The target is an SMI1/KNR4 family protein from Rothia.

Target sequence: MTKLFDVSAEEAIYIDNSESILLKLSNEFSEVNIYFPKDNIQDFKDFITEKTQYIKLGFILGYSVIWKRKNSDIYLLIGDDESTWDVCFIMNKSTMLDILNEIEGLL

Starting antibody Fv, numbered sequentially along each of its VH and VL chains: VH: QVQLVQSGAEVKKPGSSVKVSCKASGGDFLLSFISWVRQAPGQGLEYLGYIFGAFNDARYNQKFKGRVTITADKSTSTAYMELSSLRSEDTAVYYCARGPLTFNPAERMQYWGQGTMVTVSS VL: DVVMTQSPLSLPVTLGQPASISCRSSQSLQTSAGINRLYWFQQRPGQSPRRLIYKASNRDSGVPDRFSGSGSGTDFTLKISRVEAEDVGVYYCMQRIQSIRTFGQGTKLEIK

Modelled complex:
């Protein structure tokens, strides 16, 4: 599978003092830094197991991040909602596996 | 109670293949990493690779590039490791281990299968 | 690959006495946030391995408090404050800084 992003994750504290995971997705041209409150990571369960195709989870620059599955790709939408987003990143299942592996390493 | 039960011991000839199964019961297979580790007689532990239960996509130790294949069957909660082109130095006990994706300390325990002895001899 | 080096490889200990096992890595196991991705495992004779310590210093559930981990970066230590008969076995460190883990060679703990 094509590697679209390098992935790292680390423990962090969000601006509201909540314990969070800082997820970094990077490639030659870009880096995306997403904060996940730890108490929200269990909400990811149905999206991870493909029971749902959509979840609003995590924050970038104060905006919520929308994770949307379309075919075999995963869209990260940043903006007001899934229809009025300003920024979109596209990743695949291979990147998702790397994300989950990095999160498991913090456990 | 989480359990990992592996398939039985195997004796193989050089050049053949072996496929070891690891059946999980209890816990949530779909939200778990299944890792494969081997141990040659009297030797230390060597990591082979992993798969996430909900995905049928794996990562491998490059030492085994092209010889190891790790898969999962969601319907039976079973992971498989296949090693091809067997050599005498592949004689080892092969273990699977389960690491759940959770921040709950009570659920964070890593569980190991009982091991499967694979003997490669002429 | 990250090379993990343990010392000693053989550790005979008198019951009730402390034990100390060293683990060094060929590169830092510390993330930018200061988390050390180093793990300790115990393998009792005839048994599967068992994780004792995660992230260098945190005991897994059910691990006795006589076990402790310390260190950072490239140098780590597992200590047993008072060795008991059930502690006989081989102890391994493992790095988790790379996707594919590597183990140290193991330290065989025996009762003298």
């Amino acid at each position: 599978m094509t590697k679209l992003f390098d992935v790292s994750a680390e423990e962090a504290i969000y601006i509201d003092n909540s314990e969070s995971i800082l997820l970094k997705l990077s490639n030659e041209f870009s880096e995306v830094n997403i904060y996940f409150p730890k108490d929200n990571i269990q909400d990811f369960k149905d999206f991870i197991t493909e029971k749902t195709q959509y979840i609003k989870l995590g924050f970038i620059l104060g905006y919520s991040v929308i994770w949307k599955r379309k075919n075999s790709d995963i869209y990260l939408l940043i903006g007001d909602d899934e229809s009025t987003w300003d920024v979109c990143f596209i990743m695949n299942k291979s990147t998702m596996l790397d994300i989950l592996n990095e999160i498991e390493g913090l456990l | 109670q989480v359990q990992l039960v592996q398939s039985g011991a195997e004796v193989k000839k050089p050049g053949s293949s072996v496929k070891v199964s690891c059946k999980a019961s209890g816990g949530d297979f779909l939200l778990s990493f299944i890792s494969w580790v081997r141990q040659a007689p009297g030797q230390g532990l060597e990591y082979l690779g992993y798969i996430f239960g909900a995905f049928n996509d794996a990562r491998y130790n490059q030492k085994f590039k092209g010889r190891v294949t790790i898969t999962a069957d969601k319907s039976t909660s079973t992971a498989y490791m296949e090693l091809s082109s067997l050599r005498s130095e592949d004689t080892a006990v092969y273990y699977c281990a389960r690491g759940p994706l959770t921040f709950n300390p009570a659920e964070r325990m890593q569980y190991w299968g009982q091991g499967t002895m694979v003997t490669v001899s002429s | 690959d990250v090379v993990m080096t343990q010392s000693p490889l053989s550790l005979p200990v008198t019951l009730g006495q402390p034990a100390s096992i060293s683990c060094r890595s060929s590169q830092s196991l510390q993330t930018s946030a200061g988390i050390n991705r180093l793990y300790w495992f115990q393998q009792r004779p005839g048994q599967s391995p068992r994780r004792l310590i995660y992230k260098a210093s945190n005991r897994d559930s059910g691990v006795p408090d006589r076990f402790s981990g310390s260190g950072s970066g490239t140098d780590f230590t597992l200590k047993i404050s008072r060795v008991e008969a059930e502690d006989v076995g081989v102890y391994y460190c493992m790095q988790r800084i790379q996707s594919i883990r590597t183990f140290g060679q193991g330290t065989k703990l025996e009762i003298k």

Every structure and binding outcome here is a computed prediction, not a measurement.

## VH F55G + VL R37F

VH F55 rests against target M96, L97 and L100, while VL R37 hydrogen-bonds to the target's A9 backbone and forms a salt bridge with E102. Is binding preserved with glycine and phenylalanine in their places? No, predicted binding drops sharply, and the starting design remains the baseline.

The mutant cannot be placed reliably on the target. Losing either the hydrophobic ring or the charge pair could be responsible.

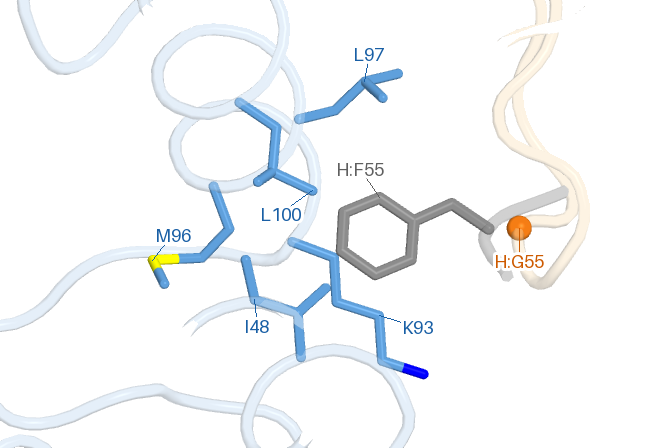
VH F55G near target M96, L97 and L100, with the old side chain gray, the new one orange and target residues blue. Only one of the repeated predictions is pictured each time, with dashes for its possible hydrogen bonds; a bond that most other predictions lack is treated as absent in the text.

## VH T102S

VH T102, in CDR-H3, only grazes target L107. Does serine bring stronger binding than the baseline? No, modelled binding weakens.

No dependable binding geometry emerges, and the old contact does little to explain why one methyl group should matter.

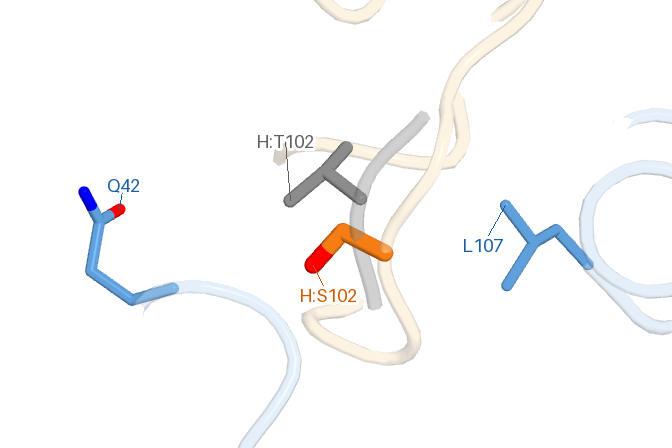
VH T102S beside target Q42 and L107.

## VH D57A + VH F103Y

VH D57 touches target L97, and VH F103 nestles among target I21, K38, I41 and L107. With alanine and tyrosine there, does the mutant hold on as well as before? No, it is predicted to hold on far less well.

Its position on the target is uncertain. A hydroxyl may suit that largely hydrophobic pocket poorly, but this mutant cannot separate the two swaps.

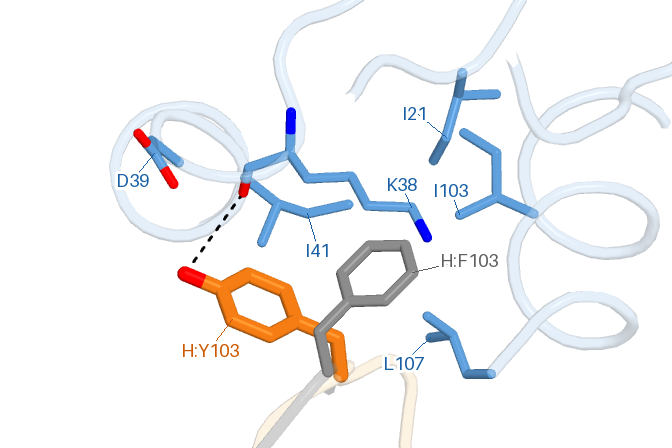
VH F103Y among target I21, K38, I41 and L107.

## VH F55Y + VL Y39D

VH F55 covers target M96, L97 and L100, and VL Y39 hydrogen-bonds to the target's G105 backbone. Is binding preserved with tyrosine and aspartate? Yes, it is essentially preserved in the prediction, and the baseline stays.

VH Y55 meets target I48, K93, M96 and L100 and hydrogen-bonds to the I48 backbone, while VL D39 makes no lasting contact. A gain at one site may offset a loss at the other.

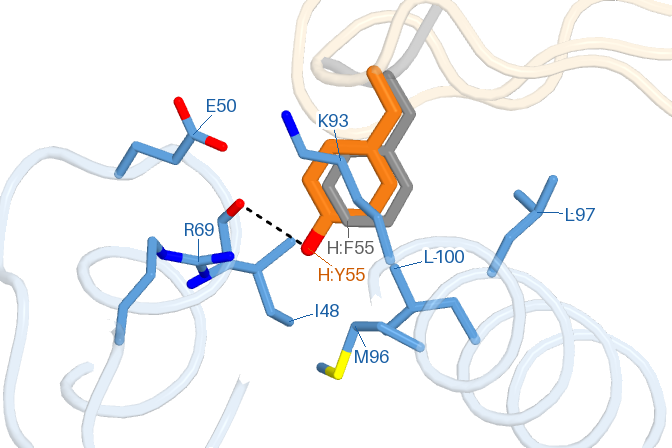
VH F55Y with target I48, K93, M96, L97 and L100.

## VH G99K + VL R96H

VH G99, in CDR-H3, scarcely reaches target E104. VL R96, in CDR-L3, forms a salt bridge with that glutamate and hydrogen-bonds to target N101. Do lysine and histidine bring stronger binding? Yes, much stronger binding is predicted, and this mutant becomes the baseline.

VH K99 lies along target E104 and L107 and hydrogen-bonds to the L107 backbone. VL H96 gives up the salt bridge but keeps a hydrogen bond to target N101. Lysine plausibly fills empty space and supplies positive charge where arginine withdraws it, though neither swap can be credited alone.

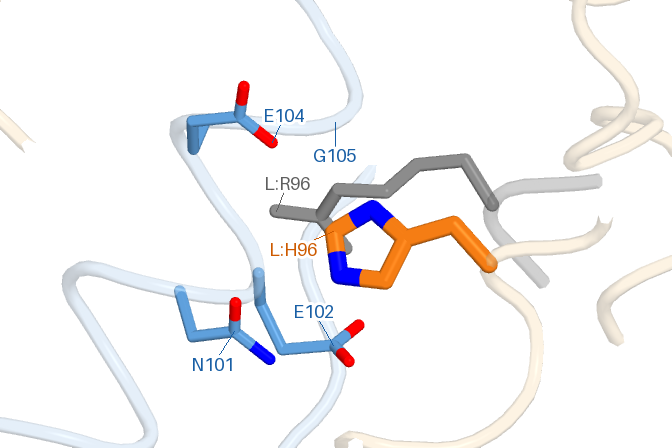
VL R96H near target N101, E104 and G105.

## VH Y50I

VH Y50, in CDR-H2, leans on target L97 and N101 and hydrogen-bonds to the latter. Does the isoleucine mutant hold on as well? No, its computed hold is far weaker.

VH I50 only brushes target N101 and loses L97. The branched side chain is probably too short to span the gap.

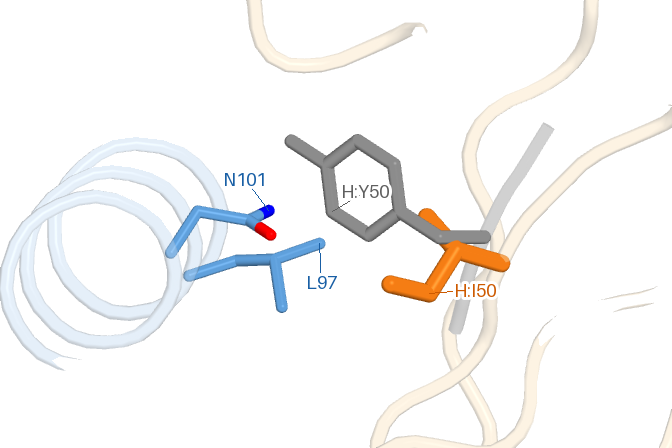
VH Y50I facing target L97 and N101.

## VH Y50W

The same VH Y50, with its contacts to target L97 and N101, now becomes tryptophan. Does that strengthen binding? Yes, predicted binding is stronger, and the swap joins the baseline.

VH W50 touches both target residues without the hydrogen bond. This suggests that broad aromatic coverage matters more here than the hydroxyl does.

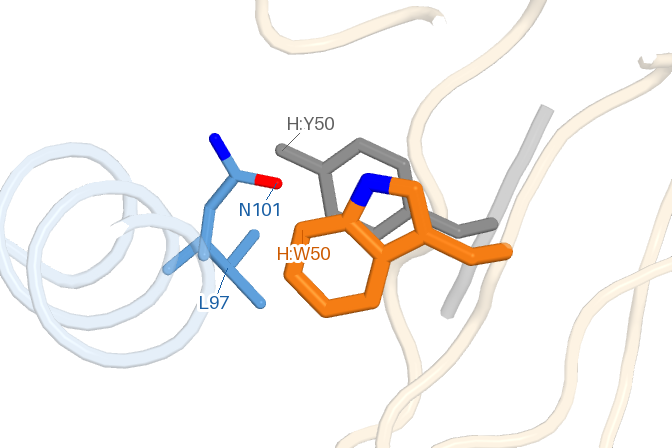
VH Y50W facing target L97 and N101.

## VH F55L + VH T102S

VH F55 sits on target M96, L97 and L100, while VH T102 skims target K45 and L107. Is binding preserved with the smaller leucine and serine? Yes, modelled binding is about the same, and neither swap is kept.

VH L55 retains target L97 and L100 but loses M96, and VH S102 still grazes target L107. Leucine apparently supplies enough hydrophobic surface. The contacts do not explain why serine is tolerated here but costly in the starting design.

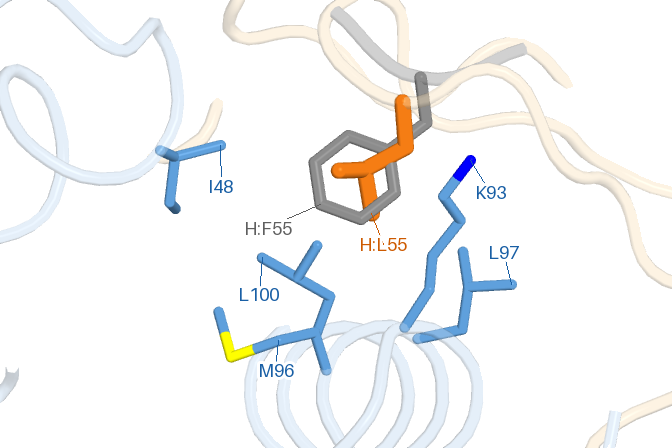
VH F55L beside target M96, L97 and L100.

## VL R101K

VL R101, in CDR-L3, hydrogen-bonds to target N101 and pairs with the charge of E104. Does the lysine mutant hold on as well? Yes, just as well in the prediction, so the baseline is unchanged.

VL K101 makes both interactions, suggesting that either long, positive side chain can do this job.

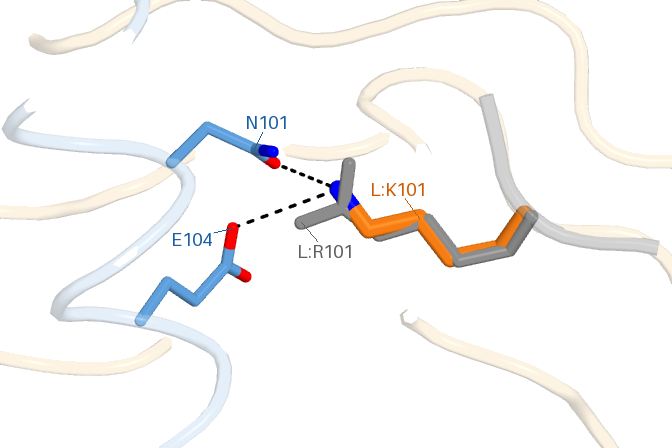
VL R101K with target N101 and E104.

## VH W50Y + VH D57E

VH W50 covers target L97 and N101, and VH D57 now lies at the edge of target K93 and L97. Does restoring tyrosine while lengthening the acid bring stronger binding? No, computed binding weakens.

VH Y50 regains its hydrogen bond to target N101, and VH E57 reaches target S94 and L97. Given the earlier single swap at VH 50, losing tryptophan is the likely cost, while glutamate's own effect is unclear.

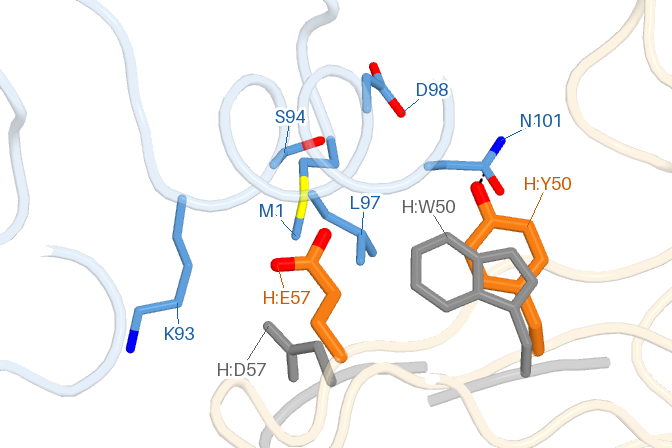
VH W50Y + VH D57E near target K93, S94, L97 and N101.

## VH F103Y

In this baseline, VH F103 is surrounded by target I21, K38, I41, I103 and L107. Is binding preserved when an added hydroxyl is the only change? No, it is predicted to be reduced.

VH Y103 keeps target I21, K38 and L107 but loses I41 and I103. Burying a hydroxyl without a partner is costly, which may keep the ring from settling against those isoleucines.

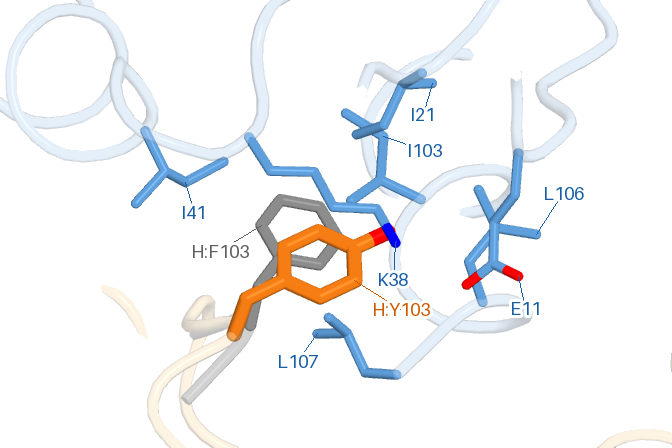
VH F103Y among target I21, K38, I41, I103 and L107.

## VH W50R

VH W50 lays its rings against target L97 and N101. Does the mutant hold on as well with arginine? No, it is expected to hold on far less well.

VH R50 hydrogen-bonds to target N101 but, like isoleucine, loses L97. A polar bond seems a poor substitute for covering that leucine.

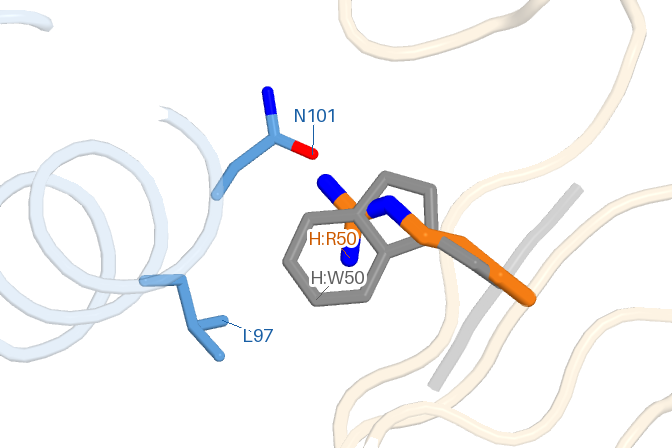
VH W50R facing target L97 and N101.

## VH R59K + VH L101N

VH R59 hydrogen-bonds to target S94, touches L97 and forms a salt bridge with D98. VH L101 fits against target I41, F44 and K45. Is binding preserved with lysine and asparagine? No, predicted binding falls steeply.

No trustworthy arrangement of the complex emerges. Asparagine puts a polar amide at a hydrophobic patch, and lysine may fail to reproduce arginine's hydrogen bonds, so either could contribute.

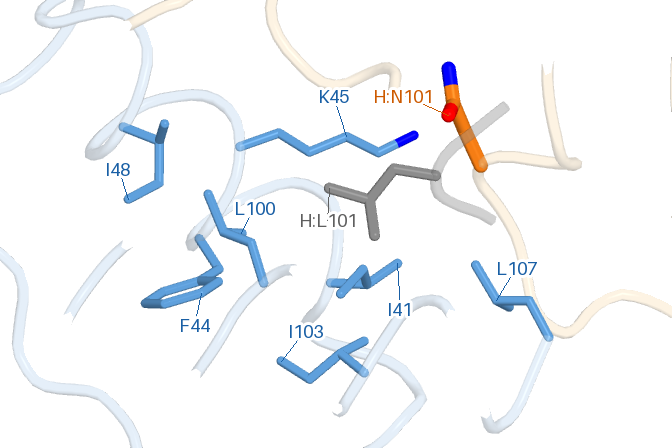
VH L101N near target I41, F44 and K45.

## VL I35E

VL I35, in CDR-L1, makes glancing contact with target E10. Does glutamate bring stronger binding? No, modelled binding roughly matches the baseline, which stays.

VL E35 touches target E10 and hydrogen-bonds to the E11 backbone, but also sits near E11's negative charge. That repulsion, along with contacts lost by VL R37 and VL K55, may cancel the gain.

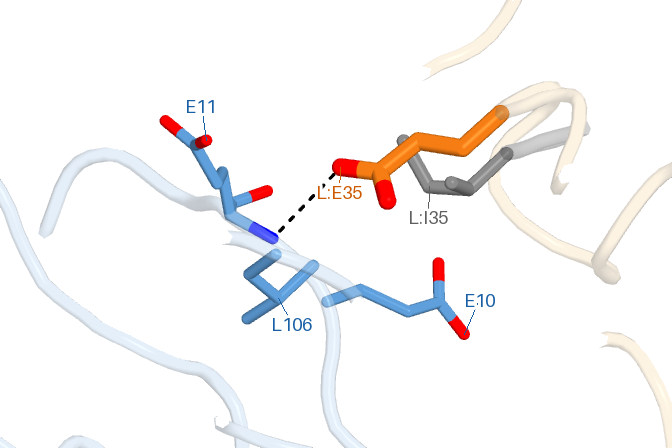
VL I35E beside target E10, E11 and L106.

## VL R37Y

VL R37 hydrogen-bonds to the backbones of target A9 and E102, forms a salt bridge with E102 and rests on L106. Does the tyrosine mutant hold on as well? No, its predicted hold is weaker.

VL Y37 keeps the target A9 bond and L106 contact but loses E102. The likely reason is that a neutral ring cannot replace the charge pair.

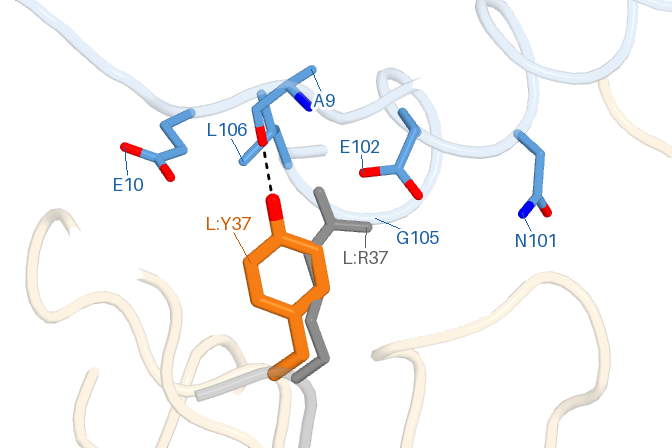
VL R37Y with target A9, E102 and L106.

## VH F52Y

VH F52, in CDR-H2, bridges target I48 and L100. Is binding preserved with tyrosine? No, computed binding is reduced.

VH Y52 retains only target L100, and VH F33 loses its own contact with that leucine. The hydroxyl probably disturbs a snug hydrophobic cluster.

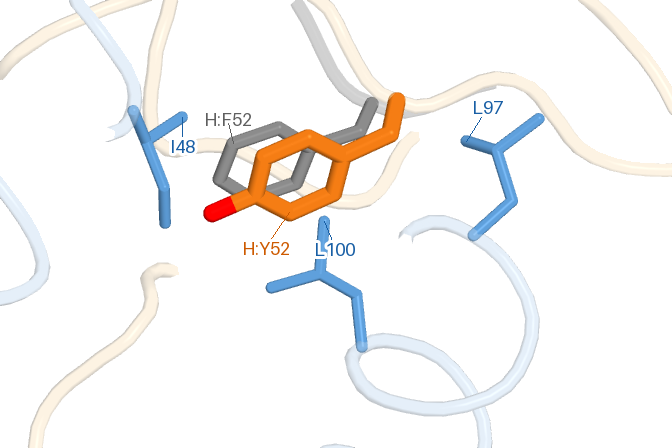
VH F52Y near target I48, L97 and L100.

## VH F33L

VH F33, in CDR-H1, lies across target L100 and E104. Does leucine bring stronger binding than the baseline? No, binding is predicted to weaken.

VH L33 touches only target E104, and VH F52 loses target I48. The larger ring may both reach target L100 and brace its neighbors.

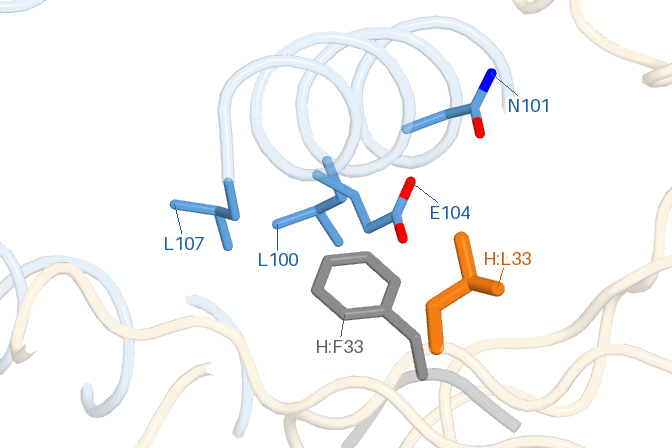
VH F33L beside target L100, N101 and E104.

## What this target wants

The best design overall carries VH Y50W + VH G99K + VL R96H. It is predicted to bind far better than the start, with moderate confidence in the modelled interface.

Final sequence: VH: QVQLVQSGAEVKKPGSSVKVSCKASGGDFLLSFISWVRQAPGQGLEYLGWIFGAFNDARYNQKFKGRVTITADKSTSTAYMELSSLRSEDTAVYYCARKPLTFNPAERMQYWGQGTMVTVSS VL: DVVMTQSPLSLPVTLGQPASISCRSSQSLQTSAGINRLYWFQQRPGQSPRRLIYKASNRDSGVPDRFSGSGSGTDFTLKISRVEAEDVGVYYCMQHIQSIRTFGQGTKLEIK

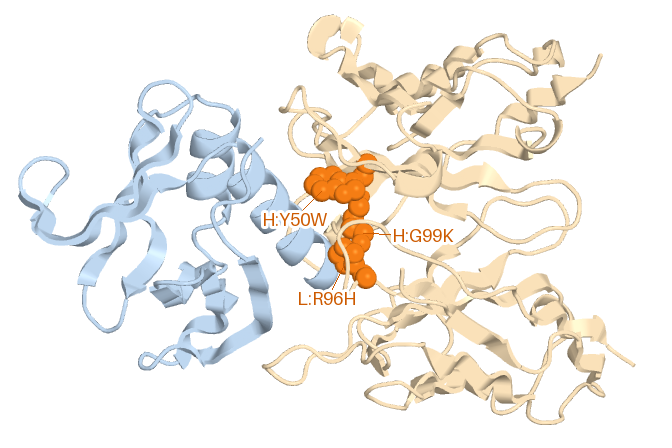
The final complex, with the target pale blue, the binder pale orange and the side chains changed from the start as orange spheres.

The predictions favor a hydrophobic core over the target's helices. Tryptophan is the best residue tried at VH 50 for covering target L97 and N101. Phenylalanine suits VH 33 and VH 52 around target L100, and VH 103 among target I21, I41 and I103. VH L101 adds nonpolar contact with target I41 and F44. VH 55 appears more forgiving, accepting tyrosine or leucine in paired swaps.

Around that core, they favor positive side chains facing the target's acids: VH R59 at D98, VL R37 at E102, and both VH K99 and an arginine or lysine at VL 101 at E104. VH K99 is supported only in combination with VL H96, which hydrogen-bonds to target N101.

They argue against isoleucine or arginine at VH 50, hydroxyls on VH F52 or VH F103, shrinking VH F33 and neutralizing VL R37. On this surface, a new hydrogen bond is not expected to repay lost hydrophobic contact.